Biochemist: How does a nanobody hold a surface where greasy side chains lie among lysines and arginines? Our target is small ribosomal subunit protein bS16 from Myxococcia.

Target: MVRVRMTRKGTSKRSFFRIVVADERSPRDGRFIEQVGWYDPLPNPAKVKLNLERYRHWLKVGARPTETVAQIAKRYEKALSAAKQ

Starting nanobody: EVQLVESGGGLVQAGGFLRLSCELRGSTISDYFIAWFRQAPGKEREFVAGMLSDGLSEEFVKGRFTISRDNAKSTVYLQMSSLKPEDTAIYFCARIELVFGSGDIVAEVYWGRGTQVTVSS

Predicted structure:
């Protein structure tokens, strides 16, 4: 099963998270098929980016997001829609 | 600091065309949503067109306006055609970044000062 999940990337002094499409059996921080976003907790406010086109494509072809990714994506879509109003 | 500078506005007759430019200073345009909004007198600011960071664009004025970008120049364009008097407005570009704030994801918007477009009948 293909998942959309967060993985940690960065140095011991700076955490950075990728939102990636990966095989469910892959280690969390292991190889992945495609990066579709990122989360950077260090700035204030914390920054987030999601490529909605690629995210939606992967969901359409059967990838399942983790609960955390699904919540981020829902909030991201809501905020983007509101910004266009 | 991030600064957005619009240009290309002016007076044009109905049916004409204009190309607006938005130069981002102090920022790249990759990884951000860049959009054009407009505000006519006495009306709320409204979304006109937007471009996702991956080059995907959204068209809103029924195929009359096209958004494009030049990453090397940090510039986004709004090509306006078949202009009508109701298109008369101040046109603003915006860099929109979605961030975690106030317990949710919210938009952080950097606005330009705007450029006036006036379409005479």
């Amino acid at each position: 099963m293909v998942r959309v999940r967060m993985t940690r990337k960065g140095t011991s002094k700076r955490s950075f998270f990728r939102i990636v499409v990966a095989d469910e059996r892959s280690p969390r921080d292991g190889r992945f098929i495609e990066q579709v976003g990122w989360y950077d907790p260090l700035p204030n406010p914390a920054k987030v980016k999601l490529n909605l086109e690629r995210y939606r494509h992967w969901l359409k072809v059967g990838a399942r997001p983790t609960e955390t990714v699904a919540q981020i994506a829902k909030r991201y879509e809501k905020a983007l829609s509101a910004a266009k109003q | 600091e991030v600064q957005l500078v619009e240009s290309g506005g002016g007076l044009v007759q109905a049916g004409g065309f204009l190309r607006l430019s938005c130069e981002l200073r102090g920022s790249t345009i990759s990884d951000y949503f860049i959009a054009w909004f407009r505000q006519a007198p006495g009306k709320e600011r409204e979304f006109v067109a937007g471009m996702l960071s991956d080059g995907l664009s959204e068209e809103f004025v029924k195929g009359r306006f096209t958004i494009s970008r030049d990453n090397a120049k940090s510039t986004v364009y709004l090509q306006m055609s078949s202009l009508k008097p109701e298109d008369t407005a101040i046109y603003f570009c915006a860099r929109i970044e979605l961030v975690f704030g106030s317990g949710d994801i919210v938009a952080e918007v950097y606005w330009g000062r705007g450029t006036q477009v006036t379409v005479s009948s």

Structural biologist: All structures and binding outcomes here are computed, not measured. Numbering runs sequentially along each chain, without an antibody scheme. Each step mutates the template, the best design so far.

Biochemist: Will the target be bound less tightly after Leu52Trp, Leu98Met, Val99Tyr and Gly103Trp?

Structural biologist: Yes, less tightly, by prediction. In the template's CDR3 loop, Leu98 rests on target Tyr76, Ala79 and Leu80, and Val99 on target Pro45. Three new aromatics may crowd the interface, but the variant has no reliable pose to inspect.

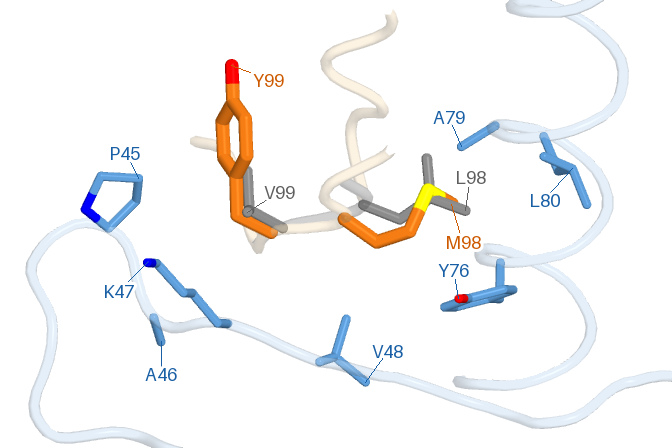
Leu98Met and Val99Tyr near target Pro45, Tyr76 and Leu80, with old side chains gray, new ones orange and target residues blue. Each close-up shows one of several predicted models, with close polar atoms joined by dashes; a bond that most other predictions lack is treated as absent in the text.

Biochemist: Would Glu97Tyr, Leu98Ile and Ile105Trp strengthen the grip?

Structural biologist: No, they weaken the predicted grip. Tyrosine cannot keep Glu97's salt bridge to target Lys47, and tryptophan may be too large for Ile105's place against target Val48, Ile72 and Tyr76. With the new pose uncertain, both explanations are tentative.

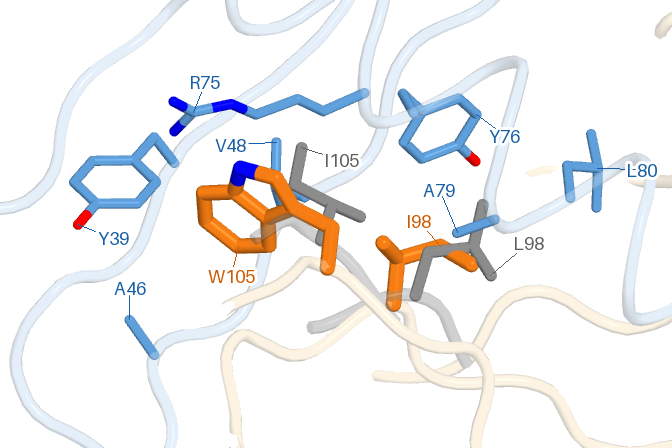
Ile105Trp and Leu98Ile near target Val48, Arg75 and Tyr76.

Biochemist: What's the likely effect of Phe33Val, Leu56Phe, Val99Asp and Phe100Ile?

Structural biologist: Likely a large loss in binding, with no dependable pose. The template's Phe33 covers target Leu80 and Lys84, while Phe100 nestles among target Tyr39, Ala46, Val48 and Ile72. Losing both rings plausibly costs packing, though no mutation is isolated.

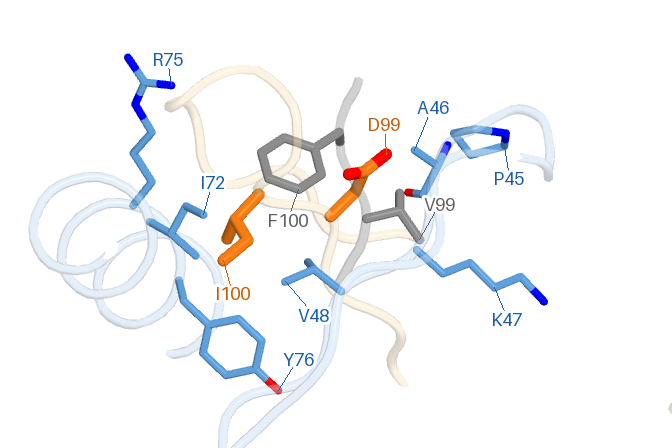
Phe100Ile and Val99Asp, overlaid on the earlier pose, near target Pro45, Val48 and Ile72.

Biochemist: Does Leu98Lys alone give better affinity than the template has?

Structural biologist: No, far poorer predicted affinity, and the binder cannot be placed with confidence. The patch formed by target Tyr76, Ala79 and Leu80 presumably offers a buried charge nothing to replace its surrounding water.

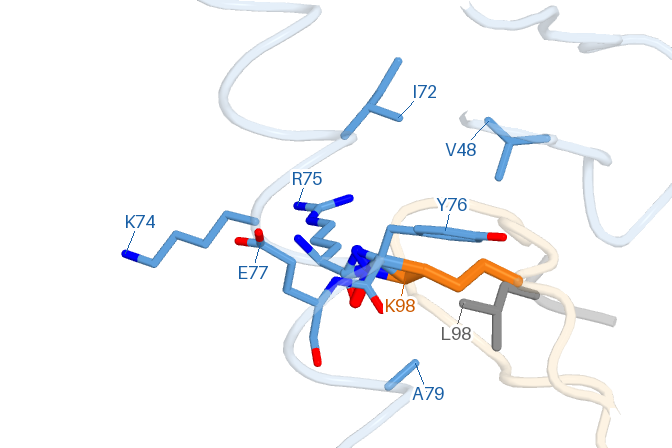
Leu98Lys near target Val48, Tyr76 and Ala79.

Biochemist: Is binding enhanced by Gly103Ile?

Structural biologist: No, modelled binding is essentially unaltered. Either residue only grazes target Arg75. Binder Ser30 gains a backbone hydrogen bond to target Lys49, without evident benefit, so the template stays.

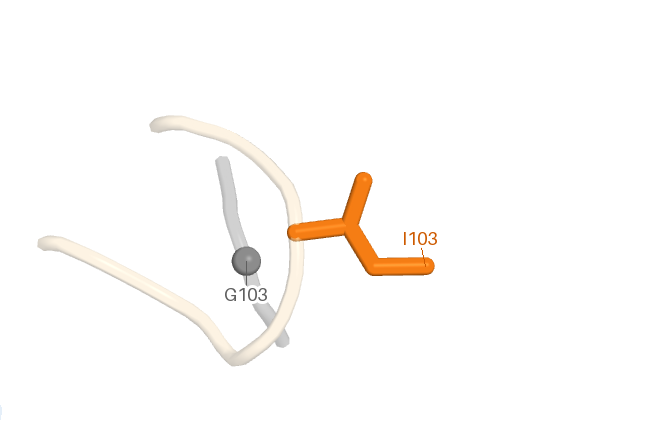
Gly103Ile, with no target residue close enough to draw.

Biochemist: True or false: Phe100Leu, Gly103Ala, Ile105Trp and Ala107Pro make a weaker binder.

Structural biologist: True, much weaker in the prediction, with no settled pose. Besides packing, the template's Phe100 makes a backbone-to-backbone hydrogen bond with target Ala46. Removing its ring, enlarging residue 105 and adding a rigid proline could each disturb the loop.

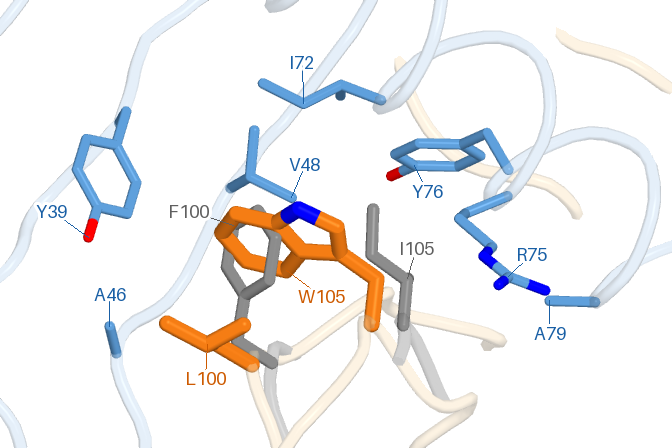
Ile105Trp and Phe100Leu near target Tyr39, Val48 and Ile72.

Biochemist: Will the target be bound less tightly after Leu98Phe?

Structural biologist: No, more tightly, as modelled, and this becomes the template. Phe98 keeps leucine's contacts and adds packing and a main-chain hydrogen bond with target Val48, although binder Ile105 loses target Ala79. The new residue may seat the loop better between the target's strand and helix.

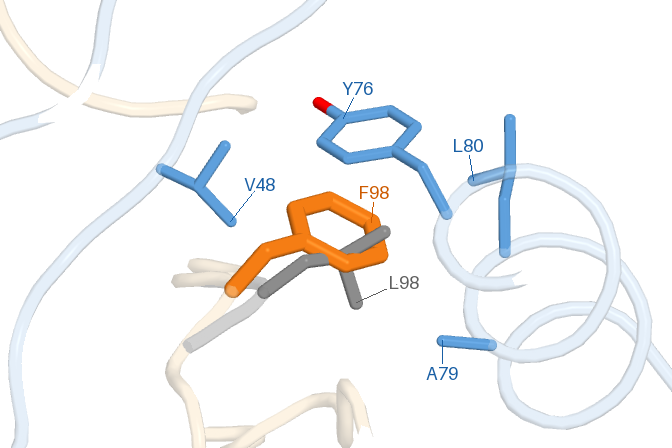
Leu98Phe near target Val48, Tyr76, Ala79 and Leu80.

Biochemist: Would Ile105Ser strengthen the grip?

Structural biologist: No, the expected grip weakens sharply, and the pose becomes unreliable. Ile105 lies against target Val48, Ile72, Arg75 and Tyr76. Serine gives up that packing and may put a hydroxyl in largely nonpolar surroundings.

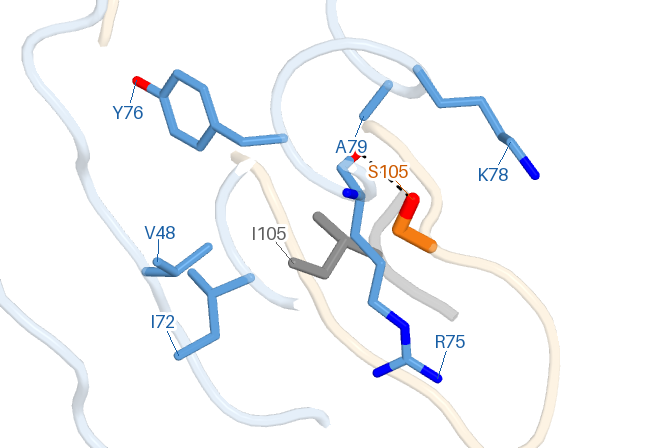
Ile105Ser near target Val48, Ile72, Arg75 and Tyr76.

Biochemist: What's the likely effect of Ser53Asp, Phe98Asn and Gly103Pro?

Structural biologist: Likely a large loss, leaving no trustworthy pose. Polar asparagine replaces the ring lying on target Val48, Tyr76, Ala79 and Leu80. That recalls Leu98Lys, though this step cannot separate its mutations.

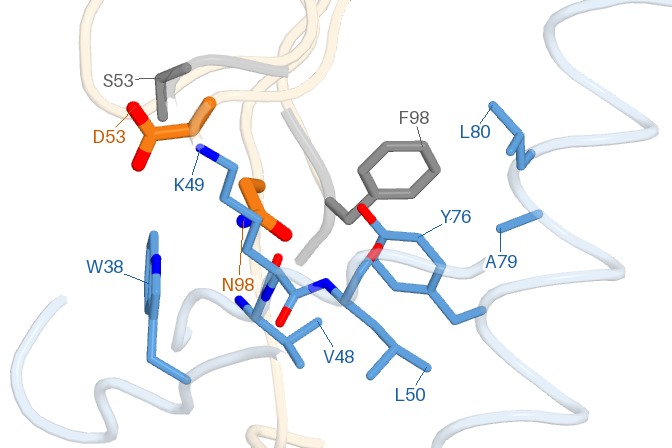
Phe98Asn and Ser53Asp, overlaid on the earlier pose, near target Val48, Lys49 and Tyr76.

Biochemist: Does Ser53Asp by itself give better affinity?

Structural biologist: No, about equal computed affinity. Serine's hydrogen bond to target Lys49 disappears, and aspartate finds no lasting partner. That bond seems dispensable, which points to Phe98Asn or Gly103Pro for the previous loss.

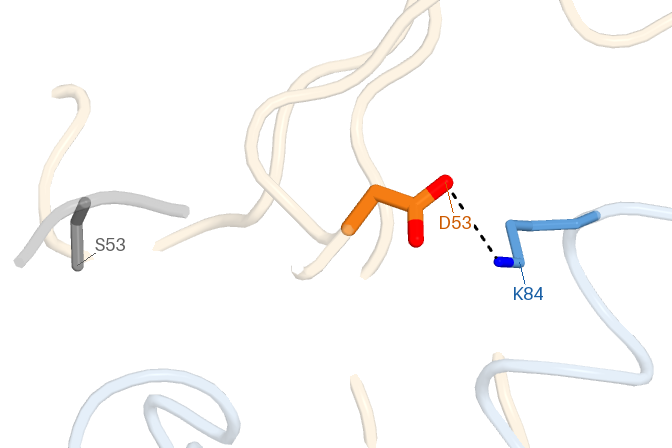
Ser53Asp, with the old binder overlaid on the new pose and target Lys84 drawn.

Biochemist: Is binding enhanced by Ser53Glu?

Structural biologist: No, it is predicted to be essentially unaltered, so Ser53 stays. The longer glutamate forms a salt bridge with target Lys49 and touches target Asn51. The cost of stripping water from the charges may cancel their attraction.

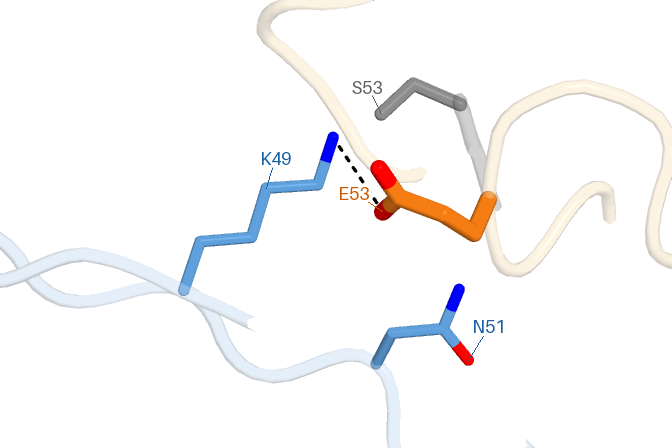
Ser53Glu near target Lys49 and Asn51, with the old binder overlaid on the new pose.

Biochemist: True or false: Leu52Asp, Ser53Asp, Phe98Ile and Ile105Leu make a weaker binder.

Structural biologist: False, it is predicted to be stronger, and all four enter the template. In CDR2, Asp52 forms a salt bridge with target Lys49, which Leu52 had merely leaned on, while Asp53 only brushes that lysine. Ile98 preserves phenylalanine's contacts, and Leu105 loses target Ile72. The bridge is a plausible contributor, but is not isolated.

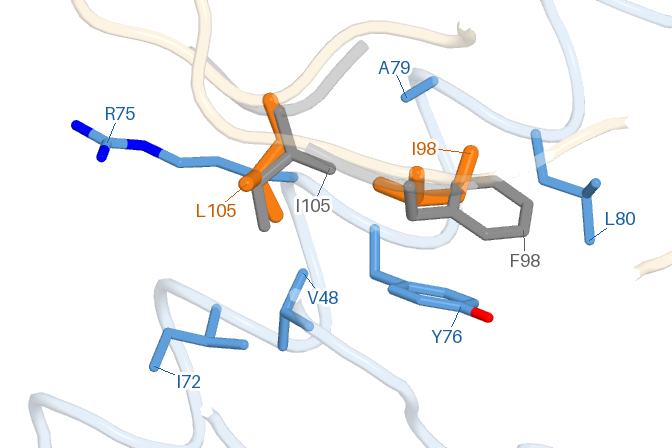
Phe98Ile and Ile105Leu near target Val48, Ile72, Tyr76 and Leu80.

Biochemist: Will the target be bound less tightly after Ile98Ser?

Structural biologist: Yes, far less tightly in the prediction, with no clear placement. Serine is probably too small and polar to replace isoleucine across target Val48, Tyr76, Ala79 and Leu80.

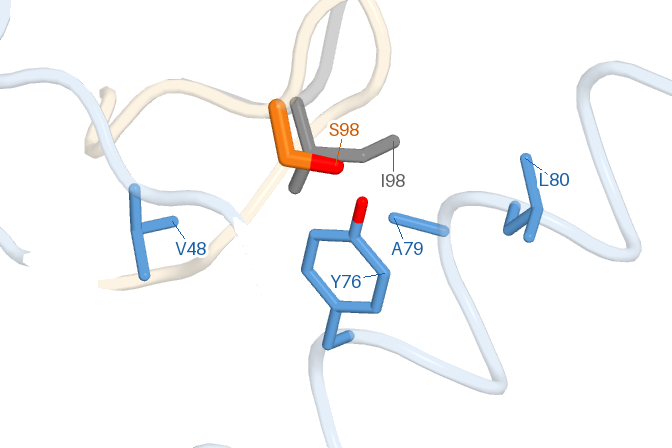
Ile98Ser near target Val48, Tyr76, Ala79 and Leu80.

Biochemist: Would Ile34Met, Leu56Ile and Ile96Thr strengthen the grip?

Structural biologist: No, modelled binding stays roughly where it was, and none is kept. Binder residue 34 has no steady contact either way, residue 56 loses a faint touch on target Glu53, and Thr96 skims target Ala83 where isoleucine packed. These positions appear tolerant of modest changes.

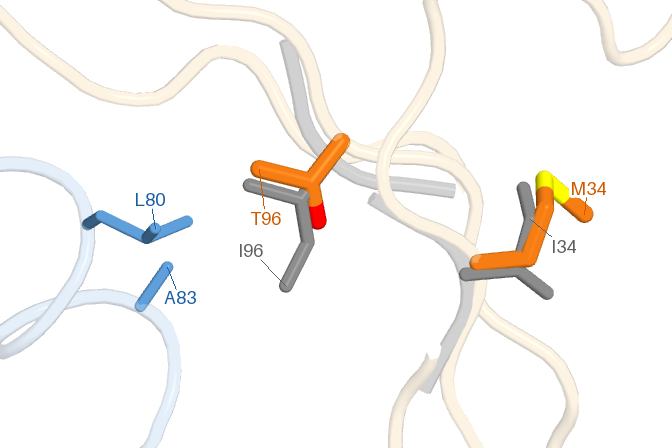
Ile96Thr and Ile34Met, with target Leu80 and Ala83.

Biochemist: What's the likely effect of Asp104Tyr?

Structural biologist: Likely a loss in binding. Asp104 forms a salt bridge with target Arg75, whereas tyrosine holds nothing steadily. A negative charge seems useful beside this basic stretch of helix.

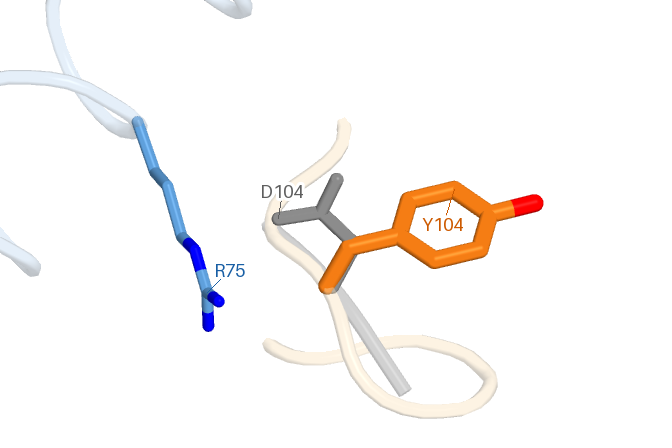
Asp104Tyr near target Arg75.

Biochemist: Do Glu97Asp, Ser102Asn and Leu105Gly give better affinity than the template has?

Structural biologist: Yes, better predicted affinity, and all three are carried forward. The local contacts don't explain it: Asp97 loses the bridge to target Lys47, Asn102 has no steady partner, and Gly105 sheds leucine's packing. Elsewhere, binder Asp52, Ile96 and Phe100 gain packing on target Asn51, Leu80 and Ile72, respectively, while some other contacts lapse. Glycine, flexible and lacking serine's hydroxyl, may let the loop resettle.

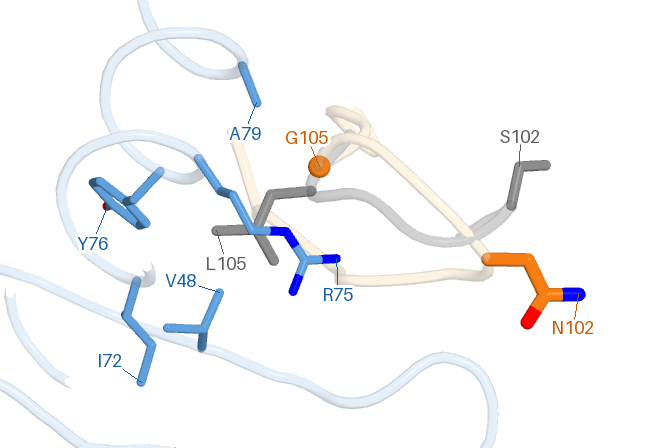
Leu105Gly and Ser102Asn near target Val48, Ile72 and Arg75.

Biochemist: Is binding enhanced by Asp31His?

Structural biologist: No, computed binding is diminished. Both versions of this CDR1 residue only brush target Trp38 and Lys49, so contacts give no clear reason. Longer-range attraction to the lysine may be lost.

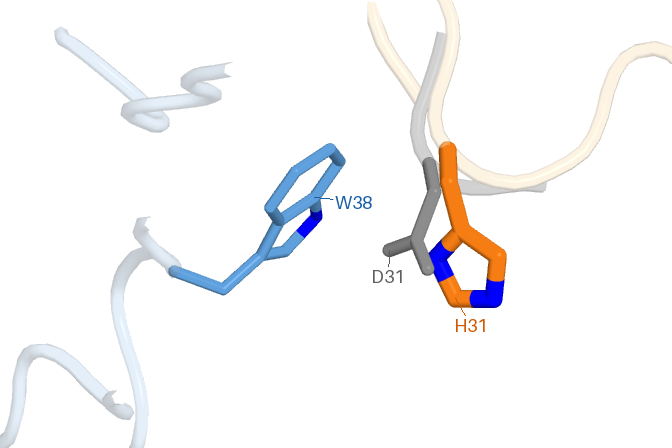
Asp31His near target Trp38.

Biochemist: True or false: Asp31Leu, Leu56Asp, Ile96Ser and Phe100Leu make a weaker binder.

Structural biologist: True, it is expected to be far weaker, and no credible pose emerges. Asp56 could repel target Glu53, Ser96 could forfeit packing on target Leu80 and Ala83, and Leu100 lacks the ring that meets target Tyr39 and Tyr76. The blame cannot be apportioned.

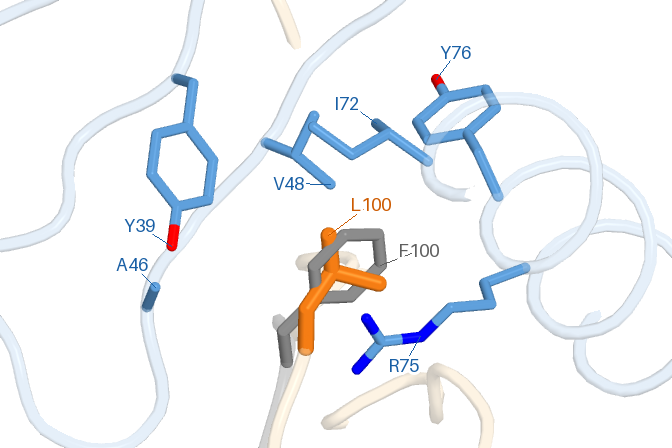
Phe100Leu near target Tyr39, Val48, Ile72 and Tyr76.

Biochemist: Which design comes out best overall?

Structural biologist: The template from step 16, predicted to bind far better than the start, with a confidently modelled interface. It carries Leu52Asp, Ser53Asp, Glu97Asp, Leu98Ile, Ser102Asn and Ile105Gly.

Final nanobody: EVQLVESGGGLVQAGGFLRLSCELRGSTISDYFIAWFRQAPGKEREFVAGMDDDGLSEEFVKGRFTISRDNAKSTVYLQMSSLKPEDTAIYFCARIDIVFGNGDGVAEVYWGRGTQVTVSS

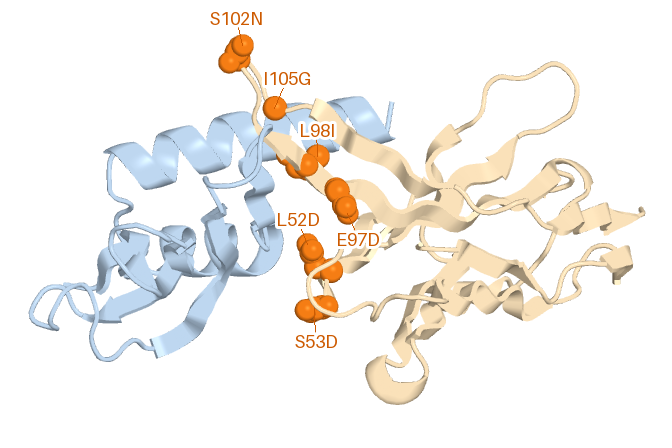
The final complex, with the target pale blue, the binder pale orange and side chains that differ from the start as orange spheres.

Biochemist: So what does this target want from a binder?

Structural biologist: The predictions favor a hydrophobic center with acidic edges. Binder position 98 suits isoleucine or phenylalanine, covering target Val48, Tyr76, Ala79 and Leu80. Phe100 seems worth keeping, though it is only ever replaced alongside other mutations. Their backbones hydrogen-bond to target Val48 and Ala46, respectively.

Around them, binder Asp52, Glu58 and Asp104 pair with target Lys49, Lys84 and Lys78, the last replacing Arg75 as partner. Binder Phe33, Phe37 and Phe47 also press against target Lys84, and aspartate is preferred to histidine at binder position 31. Not every salt bridge helps, as Ser53Glu shows.

The predictions disfavor polar or charged residues at binder position 98, tyrosine in place of Asp104, and serine or possibly tryptophan at 105, even though the best design has glycine there.